# A minibinder against a DUF3298 domain-containing protein

The binder covered a patch of helix and loop on a DUF3298 domain-containing protein from Acidobacteriota. Tyrosines, alanines and a tryptophan made up most of this surface, along with acidic side chains.

Target sequence (possibly one domain of the protein): MKLADLFKPSSKYLNKIAEYSLNDLKNRKDPETGENMGIAQDIWEEGAAPTADNYSNWNVTKKGLLITFPAYQVAAYAYGPQTVIVPYSALKDIVRPDGALRKSAK

Starting binder, 67 residues: SNINYVLTPEEREIQLRLLARARELIRQGVSLDAIIAEAREVLIGQDPDAVDHALRDIRGAYARLNQ

Here is the predicted structure of the unmutated complex.
């Protein structure tokens, strides 16, 4: 199953997922201090650009669509792989009504 | 370099400090060769794959900050 199969035709799902993911990566907070984490200032935006290749590592989870960015994709190697959970509320209008995302959202 | 190498928590902490230090030196106009030489001194005794990744990060930062 490909990521596109989860969404309505012509939904611009890559743009929506990429916009959420980049915003999340650039605004990451340290849960103890509430300040932006160091990685937030060092994000490589081209690694989160809305292309199928950049979003090839994904999983449907109870909390949302999990995107995994391998090391070196969105930041320096020292930061390791990065994950973003796109909440189903952010995707609600573009998911297929009979698709896997609808089932996981309930 | 081995892209699949996984840094230990200790290696990651050292590499994050080195990367922050490298960025400071780049902004001060220090040469890449001098930055690499300093980083190699800190990395003595570490796994060769960890060293390769640290130096790749430093070279990448140099290129990006000098665009």

Every structure and binding outcome here came from computation, and none was measured.

In the starting model, the binder's N-terminal loop lay along target Y72 and Y77, helix 1 faced target D42, A78 and Y79, and helix 3 reached target W44, E46, Y72 and A76 to A78. A script chose the swaps, all in the binder, and each candidate was built on and compared with the best design so far.

## 1. R64Y

The R64Y variant showed greatly reduced predicted binding to the target. Binder R64, in helix 3, had rested against target W44 and formed a salt bridge with target E46. With tyrosine there, the complex could not be modelled with confidence. Arginine offers both a long stem to lay against a ring and a positive tip to pair with an acid, and the rigid, neutral tyrosine probably could not do both jobs.

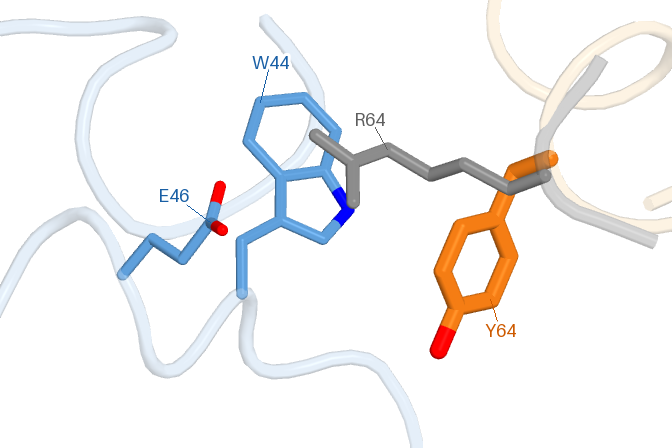
Close-up of R64Y with target W44 and E46, showing the old side chain in gray, the new one in orange and target residues in blue. Dashes in these pictures mark polar contacts in a single prediction; the text counts only contacts that most of the models share.

## 2. R23K and D57E

For R23K with D57E, the computed consequence for complex formation was a large loss. Binder R23, in helix 1, had touched target D42 and made a salt bridge to it. Binder D57, in helix 3, had sat against target A76 and Y77 while hydrogen bonding to the backbone of target Y77 and A78. Both swaps preserved charge, yet no reliable binding arrangement emerged. This candidate alone could not show which was responsible.

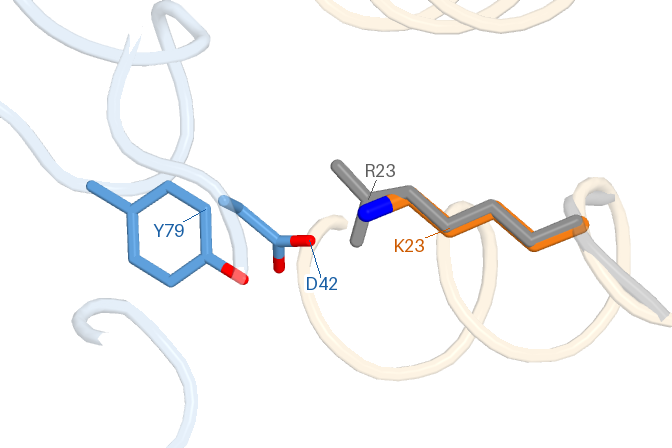
R23K near target D42 and Y79, with the variant laid onto the earlier design's pose.

## 3. D57E

The thing to know about D57E on its own is that it was predicted to weaken the interaction severely. The binder's placement again became uncertain, so this swap was enough to account for the previous result, leaving the effect of R23K unknown. Glutamate is only one methylene longer than aspartate, but hydrogen bonds to backbone demand precise geometry. The extra length probably pushed the carboxylate out of register with target Y77 and A78.

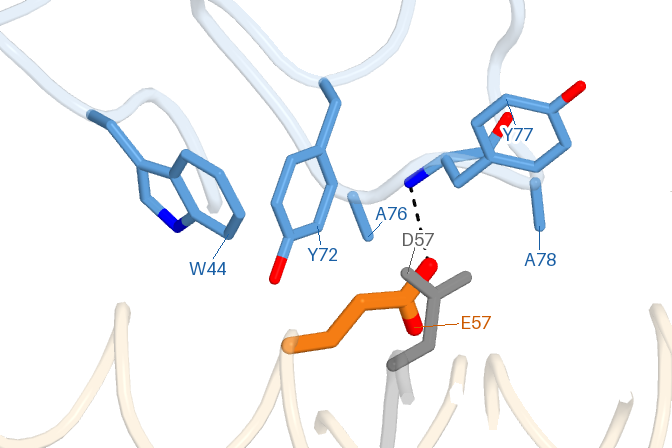
D57E among target W44, Y72, A76, Y77 and A78.

## 4. R64H

Checked in silico, R64H looked like a major downgrade. As with tyrosine, the model gave no trustworthy complex to replace the one in which binder R64 met target W44 and E46. Histidine is shorter than arginine and mostly uncharged at neutral pH, so it was probably a poor partner for the glutamate. The starting sequence remained the best design so far.

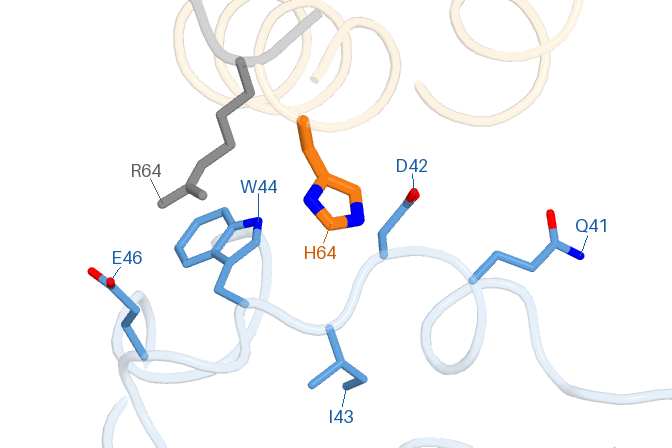
R64H beside target Q41, D42, I43, W44 and E46.

## 5. I26V and G60L

The variant carrying I26V and G60L showed improved predicted binding. Binder position 26, in helix 1, had no lasting contact with the target before or after. At position 60, in helix 3, glycine had also made none, but leucine reached the ring of target Y72.

Leucine adds nonpolar surface and favors a helix more than glycine does, which made G60L the likelier source of the gain, although neither swap was tested alone. Both were carried forward.

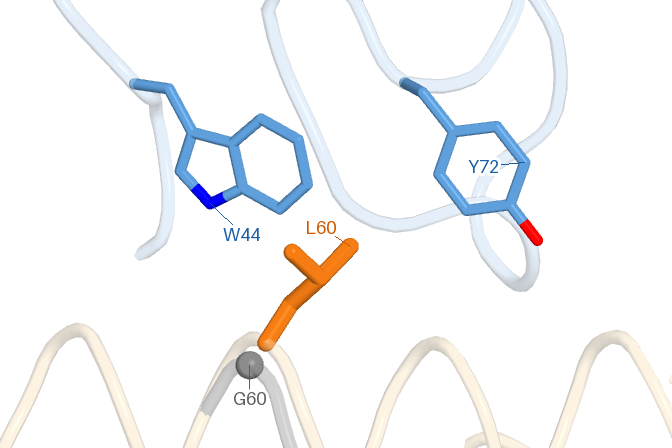
G60L with target W44 and Y72.

## 6. Q15H

For Q15H, the modelled effect on complex formation was a gain. Binder Q15, in helix 1, had only grazed target Y77 and A78, and histidine merely brushed A78, so its own contacts did not explain the result.

Elsewhere, binder I3 gained a backbone hydrogen bond to target Y77, and binder L60 now also leaned on target W44. A swap at the rim may have let the binder settle a little differently. Q15H joined I26V and G60L in the best design so far.

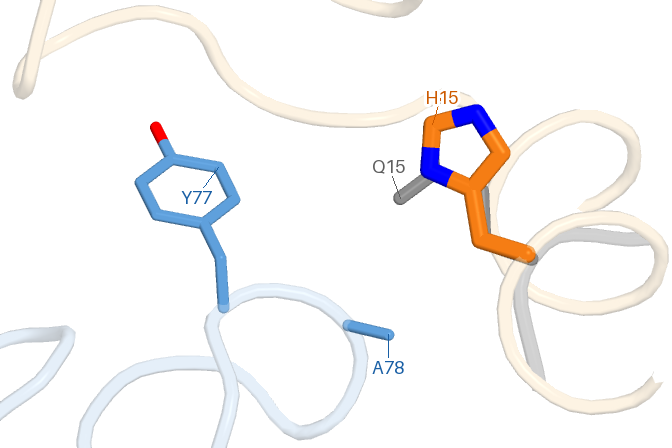
Q15H next to target Y77 and A78.

## 7. N2Y and H53R

The main point about N2Y with H53R is that the pair weakened the predicted interaction. In the binder's N-terminal loop, N2 had only skimmed target Y77, whereas tyrosine lay against target P70. In helix 3, binder H53 had by this stage been hydrogen bonding to target Y72 and nestling against both Y72 and Y77. Arginine kept only the Y77 contact.

The loop's bonding also shifted. Binder I3 and Y5 lost their backbone hydrogen bonds to target Y77 and binder N4 gained one, while Y5 now rested on Y77 and bonded to the backbone of target A78. Binder L60 lost touch with target Y72. The new contacts apparently did not make up for the old ones, and neither swap was kept.

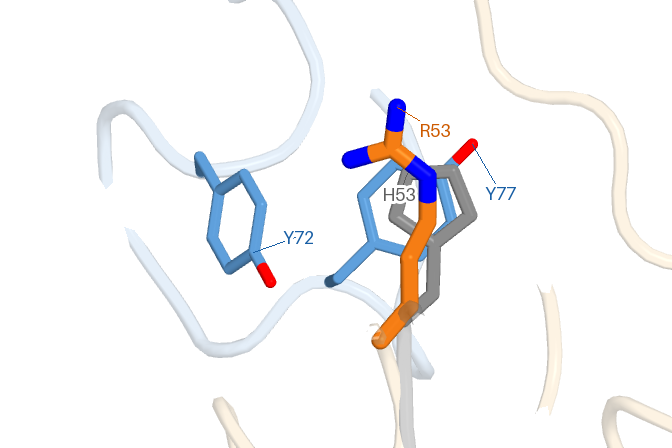
H53R with target Y72 and Y77.

## 8. R12L and L16V

Evaluated computationally, R12L with L16V looked like a steep downgrade. Both positions lay in helix 1, where binder R12 had donated a hydrogen bond to the backbone of target A78 and binder L16 had covered target A78 and Y79. The variant yielded no dependable complex. A leucine side chain cannot donate that bond, and valine is shorter than leucine and less suited to a helix, so either swap could have contributed.

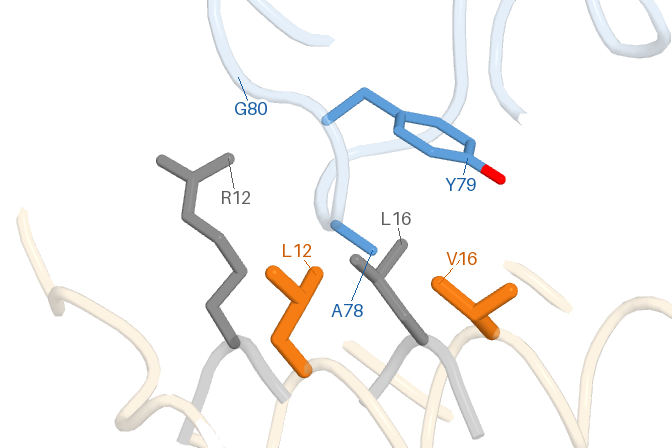
R12L and L16V facing target A78, Y79 and G80.

## 9. L7S and L16I

The L7S and L16I variant showed reduced binding in the prediction. Binder L7, in the N-terminal loop, had pressed against target Y77, which the small, polar serine hardly reached. Isoleucine at binder position 16 still met target A78 and Y79, but the backbone hydrogen bond from binder I3 to target Y77 disappeared. Poorer cover of the tyrosine was a plausible cause, though a cost from the branching of isoleucine could not be excluded.

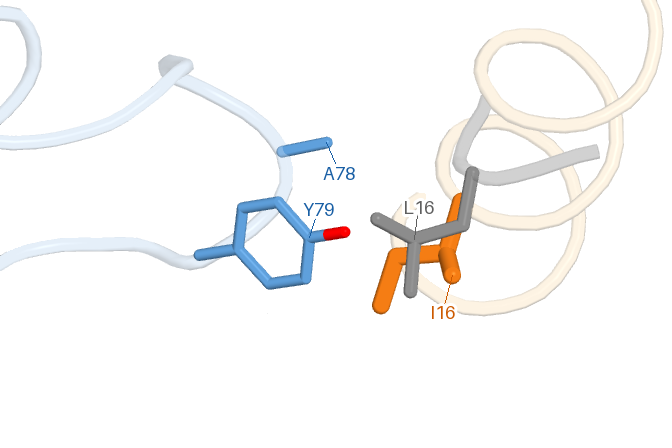
L16I against target A78 and Y79.

## 10. H53Y and R56V

For H53Y with R56V, both in helix 3, the expected result was a large loss in complex formation. Tyrosine at binder position 53 still touched target Y72 and Y77 but lacked histidine's hydrogen bond to Y72. Valine at binder position 56 touched target Y72, as arginine had. Binder I3 again lost its backbone bond to target Y77.

Both replacements of H53 thus gave up the bond to Y72, suggesting that the compact, polar ring suited this spot. Each came with a second swap, so that remained an inference.

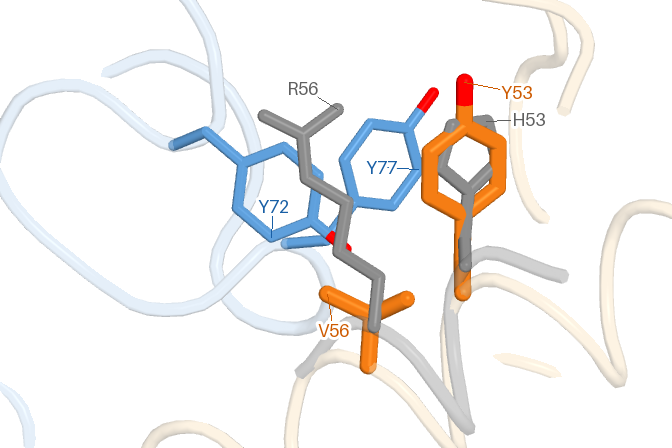
H53Y and R56V alongside target Y72 and Y77.

## 11. N4H and Y5L

What mattered about N4H with Y5L was that they sharply weakened the modelled interaction. In the N-terminal loop, binder N4 had lightly touched target Y77, and histidine made no persistent contact. Leucine at binder position 5 lay against target Y77, but the backbone hydrogen bonds to that residue from binder positions 3 and 5 were both gone. Side chains influence the shape of a loop, and these probably moved its backbone out of alignment.

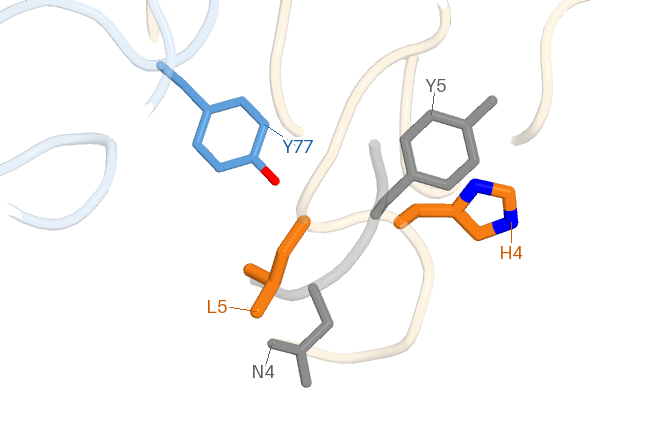
N4H and Y5L near target Y77.

## 12. I44P

Checked in silico, I44P looked like a wash. Binder position 44 lay in a loop away from the interface, and neither isoleucine nor proline made regular contact with the target. Proline restricts the backbone, which this loop apparently tolerated. The swap was not carried forward.

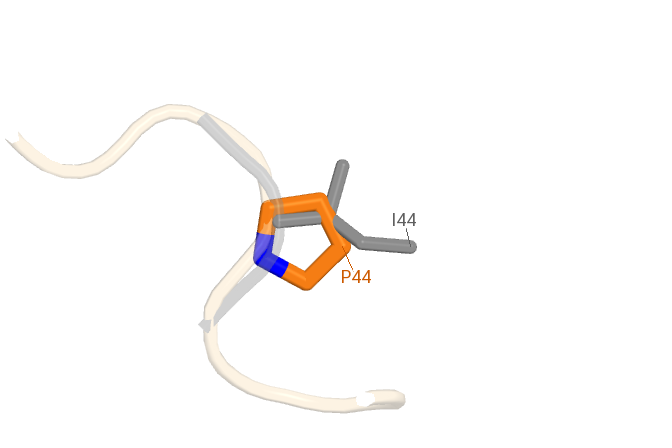
Close-up of binder swap I44P, with no target residue near enough to be drawn.

## 13. L7F

The L7F variant showed lower predicted binding to the target. Leucine in the binder's N-terminal loop had contacted target Y77, and phenylalanine contacted both Y77 and A78, so the contacts did not explain the decline. Together with the earlier serine candidate, this hinted that the site preferred a nonpolar side chain of about leucine's size and shape.

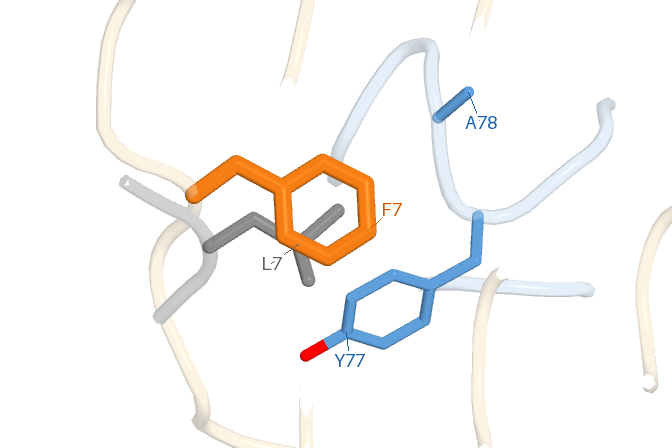
L7F with target Y77 and A78.

## 14. L16M and R64K

For L16M with R64K, the computed change in complex formation was a heavy loss. Methionine at binder position 16 stayed on target Y79 but lost leucine's contact with target A78. Lysine at binder position 64 retained both the contact with target W44 and the salt bridge to target E46.

The uncovered alanine was the visible difference, though arginine's flat guanidinium group may also suit this site better than lysine's amine. The two effects could not be separated.

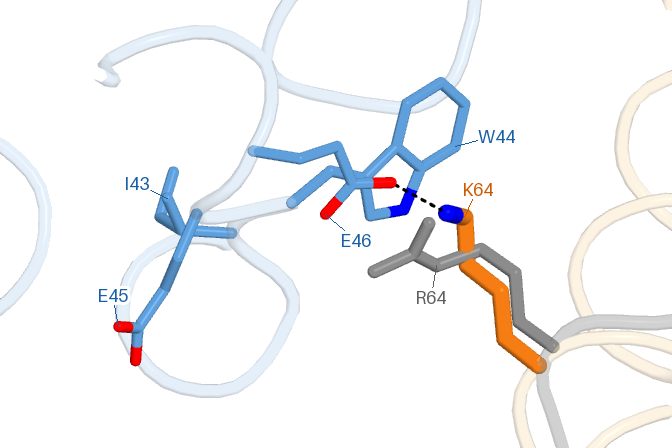
R64K beside target I43, W44, E45 and E46.

## 15. Y5S and L16Y

The thing to know about Y5S with L16Y is that they were predicted to weaken the interaction drastically. The backbone bond from binder Y5 to target Y77, and the fit of binder L16 over target A78 and Y79, gave way to a complex too uncertain to interpret. Serine may have loosened the loop, or tyrosine may have crowded helix 1. Smaller, similar and larger replacements for L16 had all fared worse, though always alongside another swap.

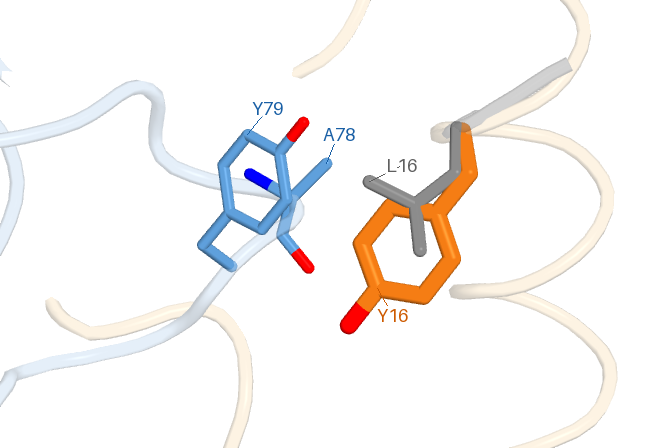
L16Y near target A78 and Y79, with the variant superimposed on the earlier design's pose.

## 16. R23I and R64L

Assessed by computation, R23I with R64L looked like a severe downgrade. Isoleucine at binder position 23 no longer engaged target D42. Leucine at binder position 64 still lay against target W44 but could not pair with target E46. Both salt bridges were lost, suggesting that nonpolar side chains were a poor match for this acidic part of the surface.

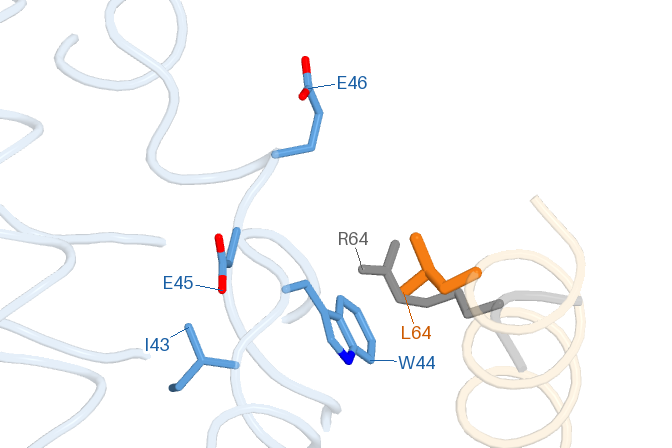
R64L with target I43, W44, E45 and E46.

## What the predictions favored

The overall best design came from candidate 6 and carried Q15H, I26V and G60L. Its predicted binding was far better than that of the start, and its interface was modelled with confidence.

Final binder: SNINYVLTPEEREIHLRLLARARELVRQGVSLDAIIAEAREVLIGQDPDAVDHALRDIRLAYARLNQ

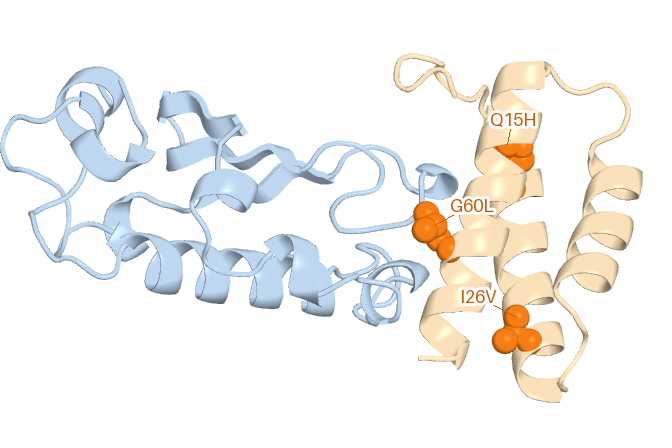
The whole final complex, with the target in pale blue, the binder in pale orange and the side chains that differ from the start as orange spheres.

Around target Y77 and A78, the predictions favored precise hydrogen bonding, supplied by the backbone of binder I3 and Y5 and the side chains of binder R12 and D57. Position 57 preferred the short reach of aspartate.

The target's rings were best served by medium-sized nonpolar side chains, with binder L7 on target Y77, L16 on target A78 and Y79, and L60 on target W44 and Y72. Binder I3 and R56 also covered target Y72, and binder H53 added a hydrogen bond to it. Histidine was preferred to glutamine at binder position 15, perhaps indirectly. The acidic residues favored arginines, with binder R23 at target D42 and binder R64 at target W44 and E46.

The predictions argued against glutamate at binder position 57, tyrosine or histidine at 64, and phenylalanine at 7. Less directly, from paired swaps, they argued against replacing L16 or H53, removing the salt bridges, or disturbing the backbone bonds of the N-terminal loop.